# Editing a nanobody against a seed plant cupin protein

The target is an (S)-ureidoglycine aminohydrolase cupin domain-containing protein from Spermatophyta.

Target sequence: MASSSSSASTSGSLRITVEKNPPESRLSQLGIKSWPKWGCSPGTYPLKFDAEETCYMVRGKVKAYTKGSSEFVEFGAGDLVIIPKGMSCTWEVSVAVDKYYKFDQSSP

Starting nanobody, numbered sequentially along the chain: EVQLVESGGGVVQPGGSLRLSCAASGFTISDSNMYWYRQAAGIERELIATIDIFGNTDYVDSVKGRFTISRDNSENTMYLQMNSLRAEDTGLYYCARQEITRQYPLYWGQGTLVTVSS

Co-folded model of the target and the binder:
Amino acid sequence: MASSSSSASTSGSLRITVEKNPPESRLSQLGIKSWPKWGCSPGTYPLKFDAEETCYMVRGKVKAYTKGSSEFVEFGAGDLVIIPKGMSCTWEVSVAVDKYYKFDQSSP
Amino acid sequence: EVQLVESGGGVVQPGGSLRLSCAASGFTISDSNMYWYRQAAGIERELIATIDIFGNTDYVDSVKGRFTISRDNSENTMYLQMNSLRAEDTGLYYCARQEITRQYPLYWGQGTLVTVSS
């Protein structure tokens, strides 16, 4: 029965995607300068992403730990990061974050 | 209970000025990333200005140099100073809040109407 367990039954398969230093043309095509900004100071933040979020890190250094795992994804200034819908993670922030962000949700 | 109440909208001639206020209750305004959006008839809300928890501000190109976002932490109030108003600035203006540790929900006020007409 191992075949189906690797595909769907592993509930921790959500994954943060990091694109390191994308070219300016890609950022312009995405329109990041029209996105809202978000910031936080260094610290540890439990976060739940109810909608998929795409963000561009202007400043920061983050280790993002998926719930129930000691493994982490690291990202920082210059990175384009995609956090999937339903992700629960902890951000360990060592350099204050300054990012543009966008999420796909019908509200308000 | 978190509440945001916008005020200061009105009818103004092109080239005129208005100052919008966003009175916040139920949270400390300096602990949140705060935003002004506007919505013209028949289109989606558009972000126009941001002030983050560090006091850094940003603006979309269409308002840069004409609008200034600020806040007064002692009054727990955010402001939008709008100068050199144009007809295309007409719309319903909303303030919005995103708490530092929570992605959602984004809290919205009810909006204040700005009409720029000659």

All structures and binding changes described here are computational predictions, not experimental observations.

## CDR3 and CDR2

The first candidate carries R102E and L106Y, and it outperforms the starting design in silico. Neither CDR3 position holds a steady contact with the target before or after, so the contacts do not explain the gain. Both edits enter the parent sequence, the best design so far, on which each new candidate is built.

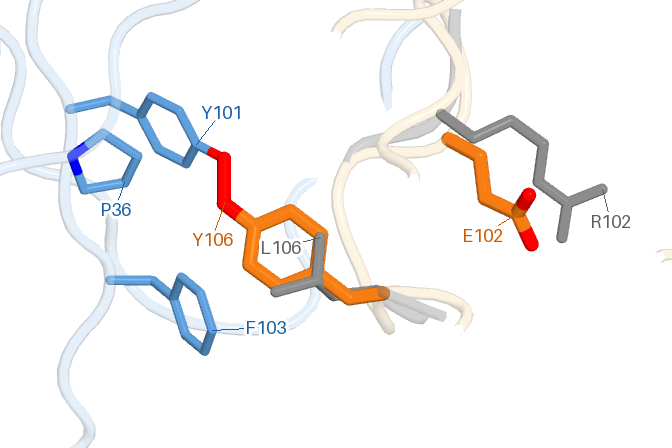
R102E and L106Y, with old side chains in gray, new ones in orange, and target Pro36, Tyr101 and Phe103 in blue. These views use one predicted model apiece and draw its polar contacts as dashes; a bond that most other predictions lack is treated as absent in the text.

In CDR2, D52Q with N56D is predicted to be beneficial. Binder Asp52 sits near target Asp98, a like charge. Neutral Gln52 instead hydrogen-bonds to that aspartate and to the backbone of target Trp38, and rests against target Lys37. Trading repulsion for hydrogen bonds plausibly outweighs the new binder Asp56, itself close to target Asp98. Both edits are kept.

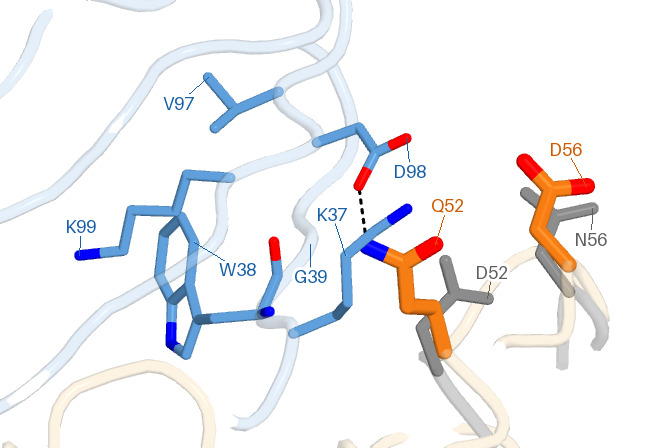
D52Q and N56D with target Lys37, Trp38 and Asp98.

## Around the target strand from Lys37 to Cys40

Combining N33F with Q52D is far inferior by the score. In the parent sequence, CDR1 Asn33 lies against target Trp38 and hydrogen-bonds to the backbone of target Gly39. The candidate has no reliable modelled pose. A phenylalanine side chain cannot make that bond, and Asp52 may restore the repulsion, so either edit could contribute. Neither is kept.

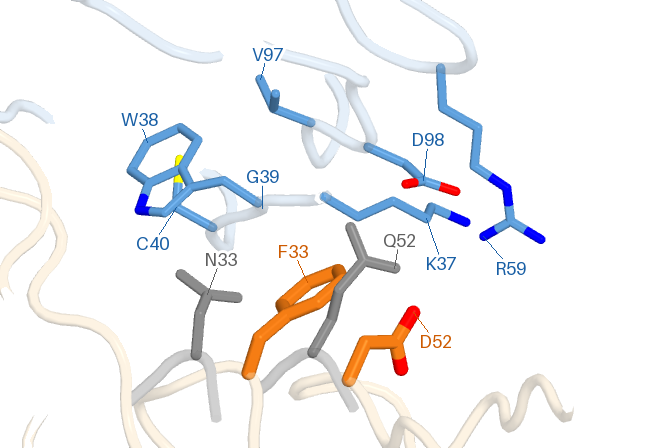
N33F and Q52D with target Trp38, Gly39 and Asp98.

The candidate with T50L and Y104W underperforms heavily in silico and is dropped. In CDR2, Leu50 touches target Lys37 as threonine did, while CDR3 Trp104 keeps target Phe103 but loses target Asp50. Binder Asn33 also loses target Trp38, and binder Tyr35 loses target Pro36 and its hydrogen bond to target Tyr101. The added bulk may shift CDR1 out of place.

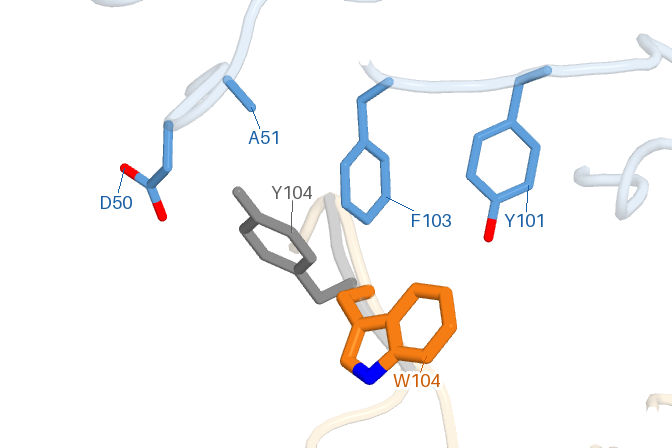
Y104W with target Asp50, Ala51 and Phe103.

T50V together with F54Y is predicted to be strongly deleterious, and the parent sequence stands. Binder Thr50 contacts target Lys37, and binder Phe54 covers target Cys40, Ser41 and Ala96. One edit replaces a hydroxyl with a methyl and the other adds a hydroxyl, yet the binder can no longer be placed with confidence, leaving the cause unclear.

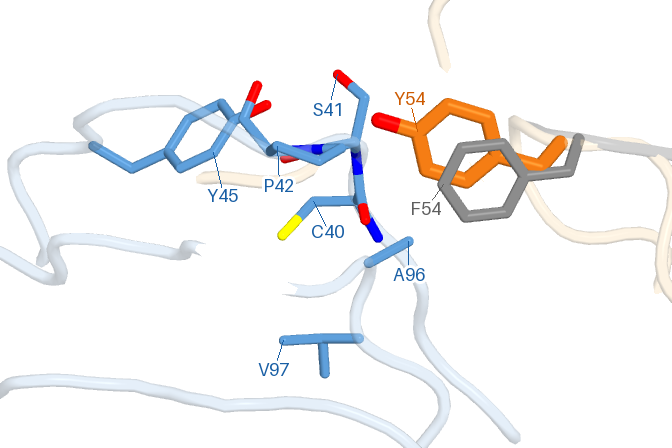
F54Y, overlaid on the parent sequence's pose, with target Cys40, Ser41 and Ala96.

By the score, F54R with Y104I is also far inferior. The binder gives up two aromatic rings, one beside target Cys40 and one against target Asp50 and Phe103. No dependable pose emerges, but a charged arginine and a branched isoleucine may be poor substitutes for flat packing surfaces. Both edits are discarded.

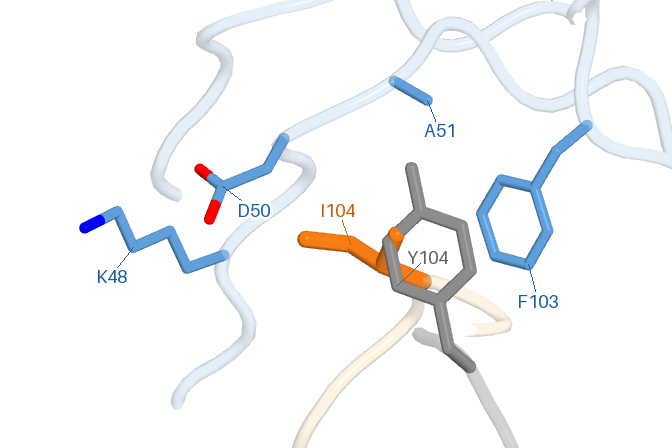
Y104I with target Asp50, Ala51 and Phe103.

Pairing Y35K with T50E underperforms in silico, though less severely, and is not adopted. Binder Lys35 retains tyrosine's hydrogen bond to the backbone of target Lys37 but loses target Pro36 and Tyr101. Binder Glu50 touches target Lys37 without forming a salt bridge. CDR3 gains some packing, while binder Gln52 and Gln103 lose hydrogen bonds. The loss of the tyrosine ring may be part of the cost.

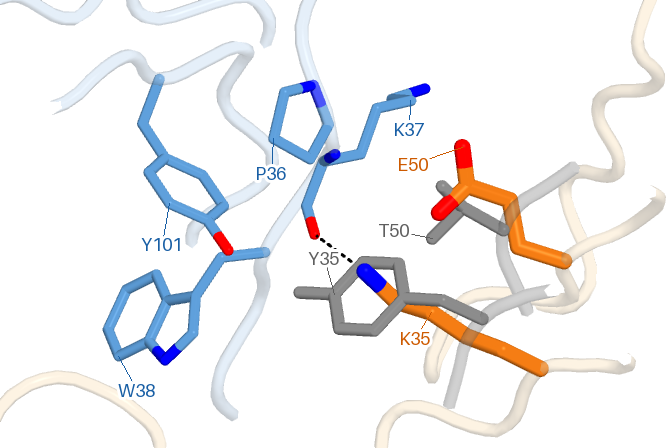
Y35K and T50E with target Pro36, Lys37 and Tyr101.

## CDR2 and its neighboring loops

Q52R plus Q103V is predicted to be highly deleterious, so neither is carried forward. In the parent sequence, CDR3 Gln103 hydrogen-bonds to target Glu53 and the backbone of target Asp50 and Ala51. Valine's side chain cannot do this, and arginine may be too long for binder position 52 despite the nearby negative charge. The pose is too uncertain to check either idea.

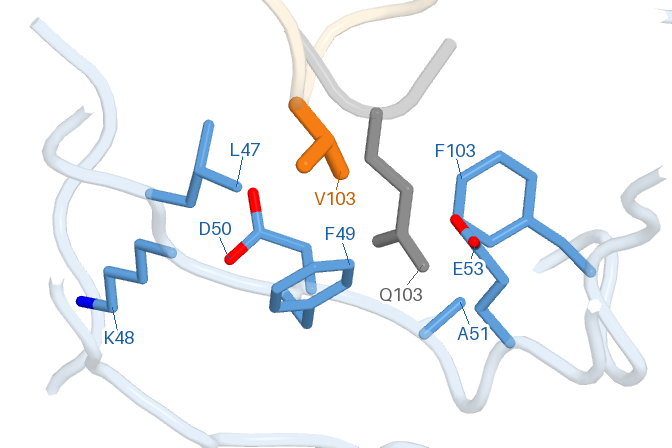
Q103V with target Phe49, Asp50, Ala51 and Glu53.

With Q52N and I100W, the candidate is much inferior by the score and is set aside. Binder Trp100 meets target Trp38, Cys40 and Tyr45 as isoleucine did, but its backbone hydrogen bond to Trp38 disappears. Binder Asn52 only grazes target Gly39 and Asp98, suggesting that an amide one carbon shorter cannot reach glutamine's partners.

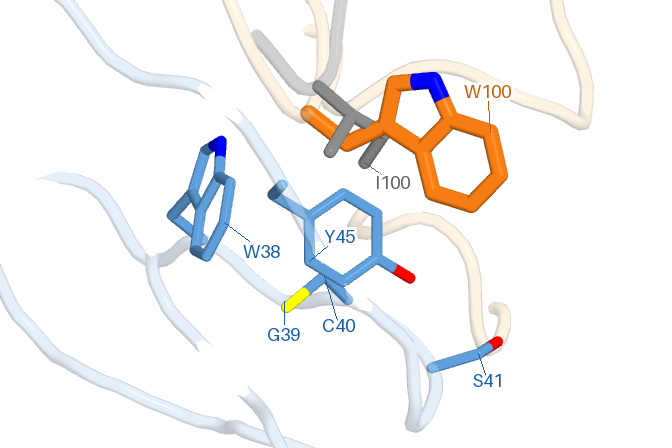
I100W with target Trp38, Cys40 and Tyr45.

The CDR2 edits T50E and D58I underperform by a wide margin in silico and are not retained. Binder Asp58 lies against target Lys37 and hydrogen-bonds to target Tyr100. Isoleucine lacks that polar group, and glutamate may crowd the space binder Thr50 fills, though there is no trustworthy pose to confirm it.

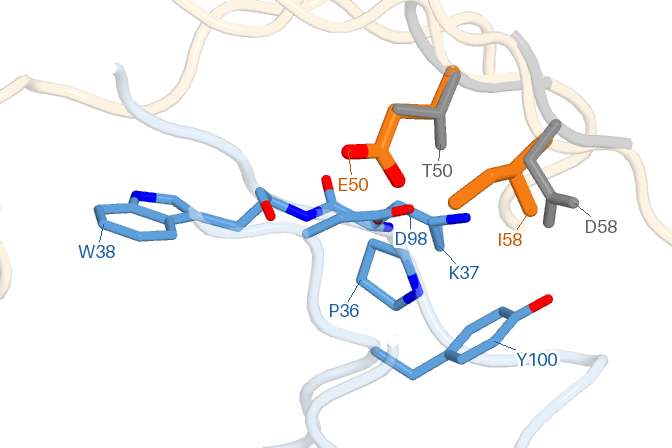
T50E and D58I, overlaid on the parent sequence's pose, with target Lys37 and Tyr100.

Introducing Q52Y and Q98W is predicted to be very deleterious, leaving the parent sequence unchanged. CDR3 Gln98 touches target Trp38 and hydrogen-bonds to target Tyr101, so both edits exchange a flexible, bonded amide for a large ring. The binding geometry becomes uncertain, perhaps because the rings do not fit.

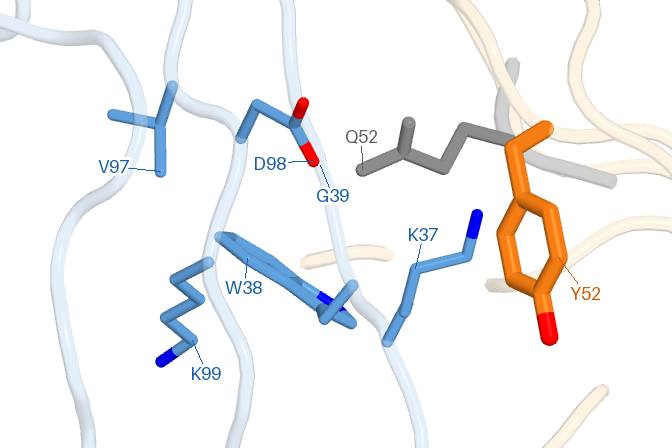
Q52Y with target Lys37, Trp38 and Asp98.

## The loops facing target Pro36 to Lys48

A candidate bearing Y35F and F54L is far inferior by the score and goes no further. Binder Phe35 lacks the hydroxyl that lets tyrosine bond to target Lys37 and Tyr101, while binder Leu54 offers less surface to target Cys40 and Ser41. Either loss could explain why the complex has no well-defined arrangement.

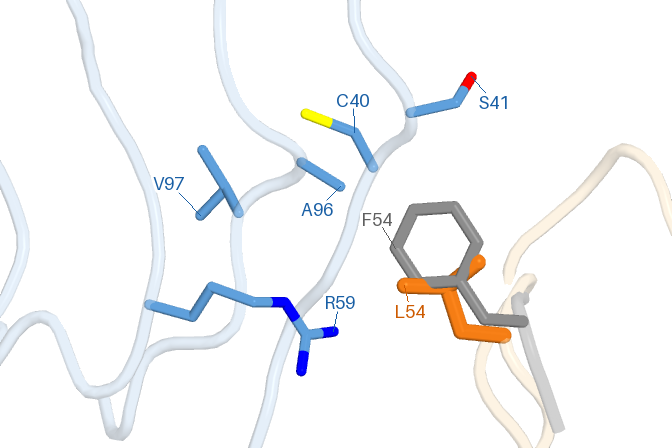
F54L with target Cys40, Ser41 and Ala96.

N33T with F54W underperforms sharply in silico and is rejected. Binder Thr33 may fall short of the backbone of target Gly39, which asparagine reaches, and tryptophan may overfill the site of binder Phe54. Without a credible pose, both explanations are tentative.

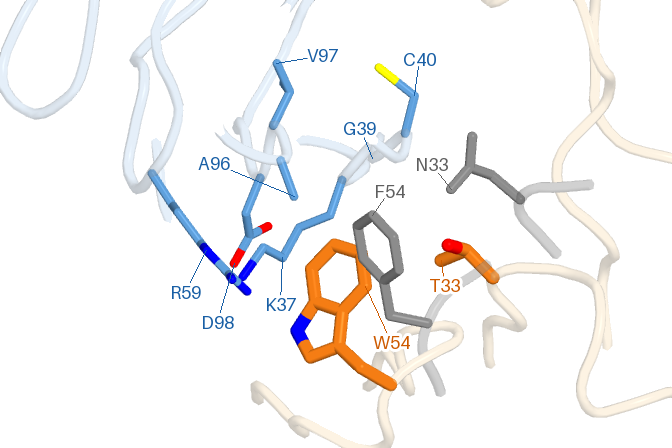
N33T and F54W with target Gly39, Cys40 and Ala96.

In CDR3, I100E with P105K is predicted to be strongly beneficial. Binder Ile100 sits against target Trp38, Cys40 and Tyr45, whereas Glu100 only brushes target Pro46 and Leu47. Binder Pro105 skims target Tyr101, and Lys105 has no steady partner.

Hydrogen bonds change elsewhere. Binder Glu44 gains one to target Ser106, binder Thr50 to the backbone of target Lys37, and binder Gln98 switches from target Tyr101 to Trp38. Binder Gln103 releases the backbone of target Asp50 and Ala51. Removing a hydrophobic side chain and a rigid proline may let the loop settle differently, although neither edit is tested alone. Both join the parent sequence.

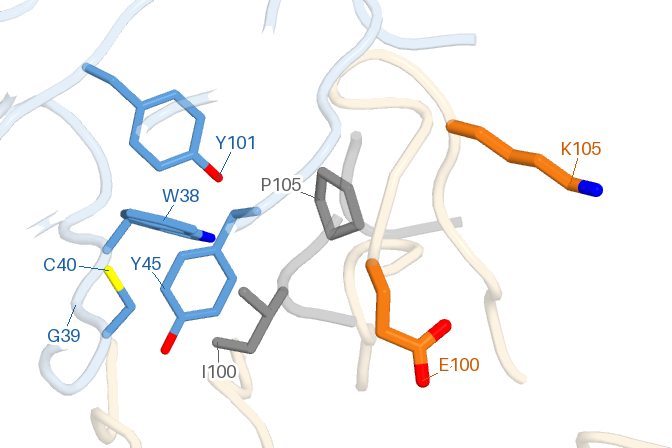
I100E and P105K with target Trp38, Cys40, Tyr45 and Tyr101.

Against this new parent sequence, Q52L with T101M is far inferior by the score. Binder Leu52 touches target Lys37 and Trp38 but makes none of glutamine's hydrogen bonds. Binder Thr101 contacts target Leu47 and pairs backbone to backbone with target Lys48, whereas Met101 only meets target Pro46. Hydrophobic contact seems not to repay the lost bonds, and the edits are dropped.

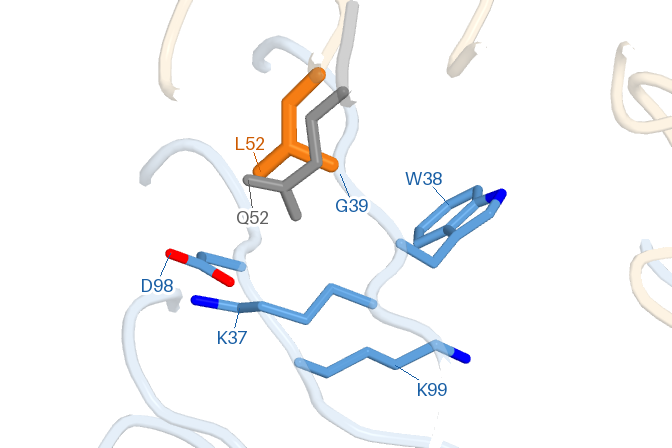
Q52L with target Lys37, Trp38 and Asp98.

Y35F combined with T50I greatly underperforms in silico and is not kept. Binder Tyr35 and Thr50 both hydrogen-bond to the backbone of target Lys37 in the parent sequence. Removing their hydroxyls probably loosens the hold on this strand, and no convincing pose is found.

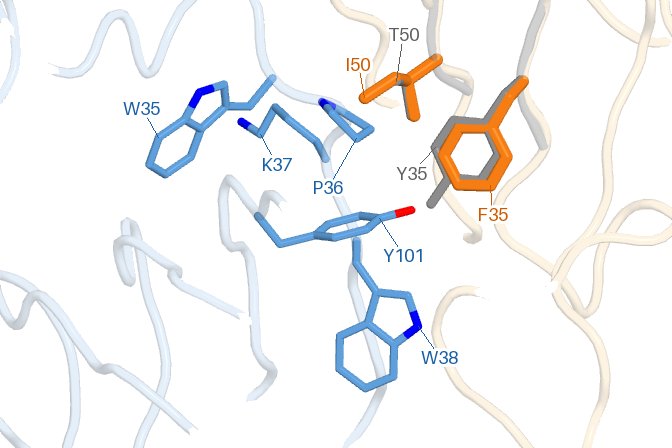
Y35F and T50I, overlaid on the parent sequence's pose, with target Pro36, Lys37 and Tyr101.

## The whole interface

The best design carries D52Q, N56D, I100E, R102E, P105K and L106Y. It is far superior to the start by the score, and its interface is modelled with confidence.

Final sequence: EVQLVESGGGVVQPGGSLRLSCAASGFTISDSNMYWYRQAAGIERELIATIQIFGDTDYVDSVKGRFTISRDNSENTMYLQMNSLRAEDTGLYYCARQEETEQYKYYWGQGTLVTVSS

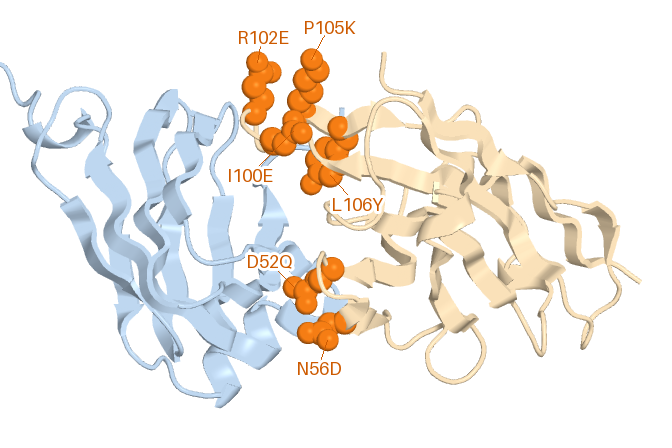
The final complex, with the target in pale blue, the binder in pale orange and the changed side chains as orange spheres.

The predictions favor a binder that hydrogen-bonds to the target backbone from Lys37 to Gly39, using Asn33, Tyr35, Thr50 and Gln52. Glutamine appears to have the length and polarity to reach target Asp98 as well. Around this core, they favor retaining binder Phe54 against target Ser41 and binder Asp58 against target Lys37.

In CDR3, the favored arrangement has polar Gln98 bonded to target Trp38, and Thr101 and Gln103 paired with the backbone of target Lys48. The binder's aromatic Tyr104 and Tyr106 cover target Phe103 and Pro108. Its Glu100 and Lys105 are preferred as a pair, despite little direct contact.

Because edits come in pairs, individual preferences remain inferences. Overall, the predictions disfavor replacing the core's hydroxyls and amides with hydrophobic, bulky or charged groups, and replacing binder Phe54 or Tyr104, even with other aromatic residues.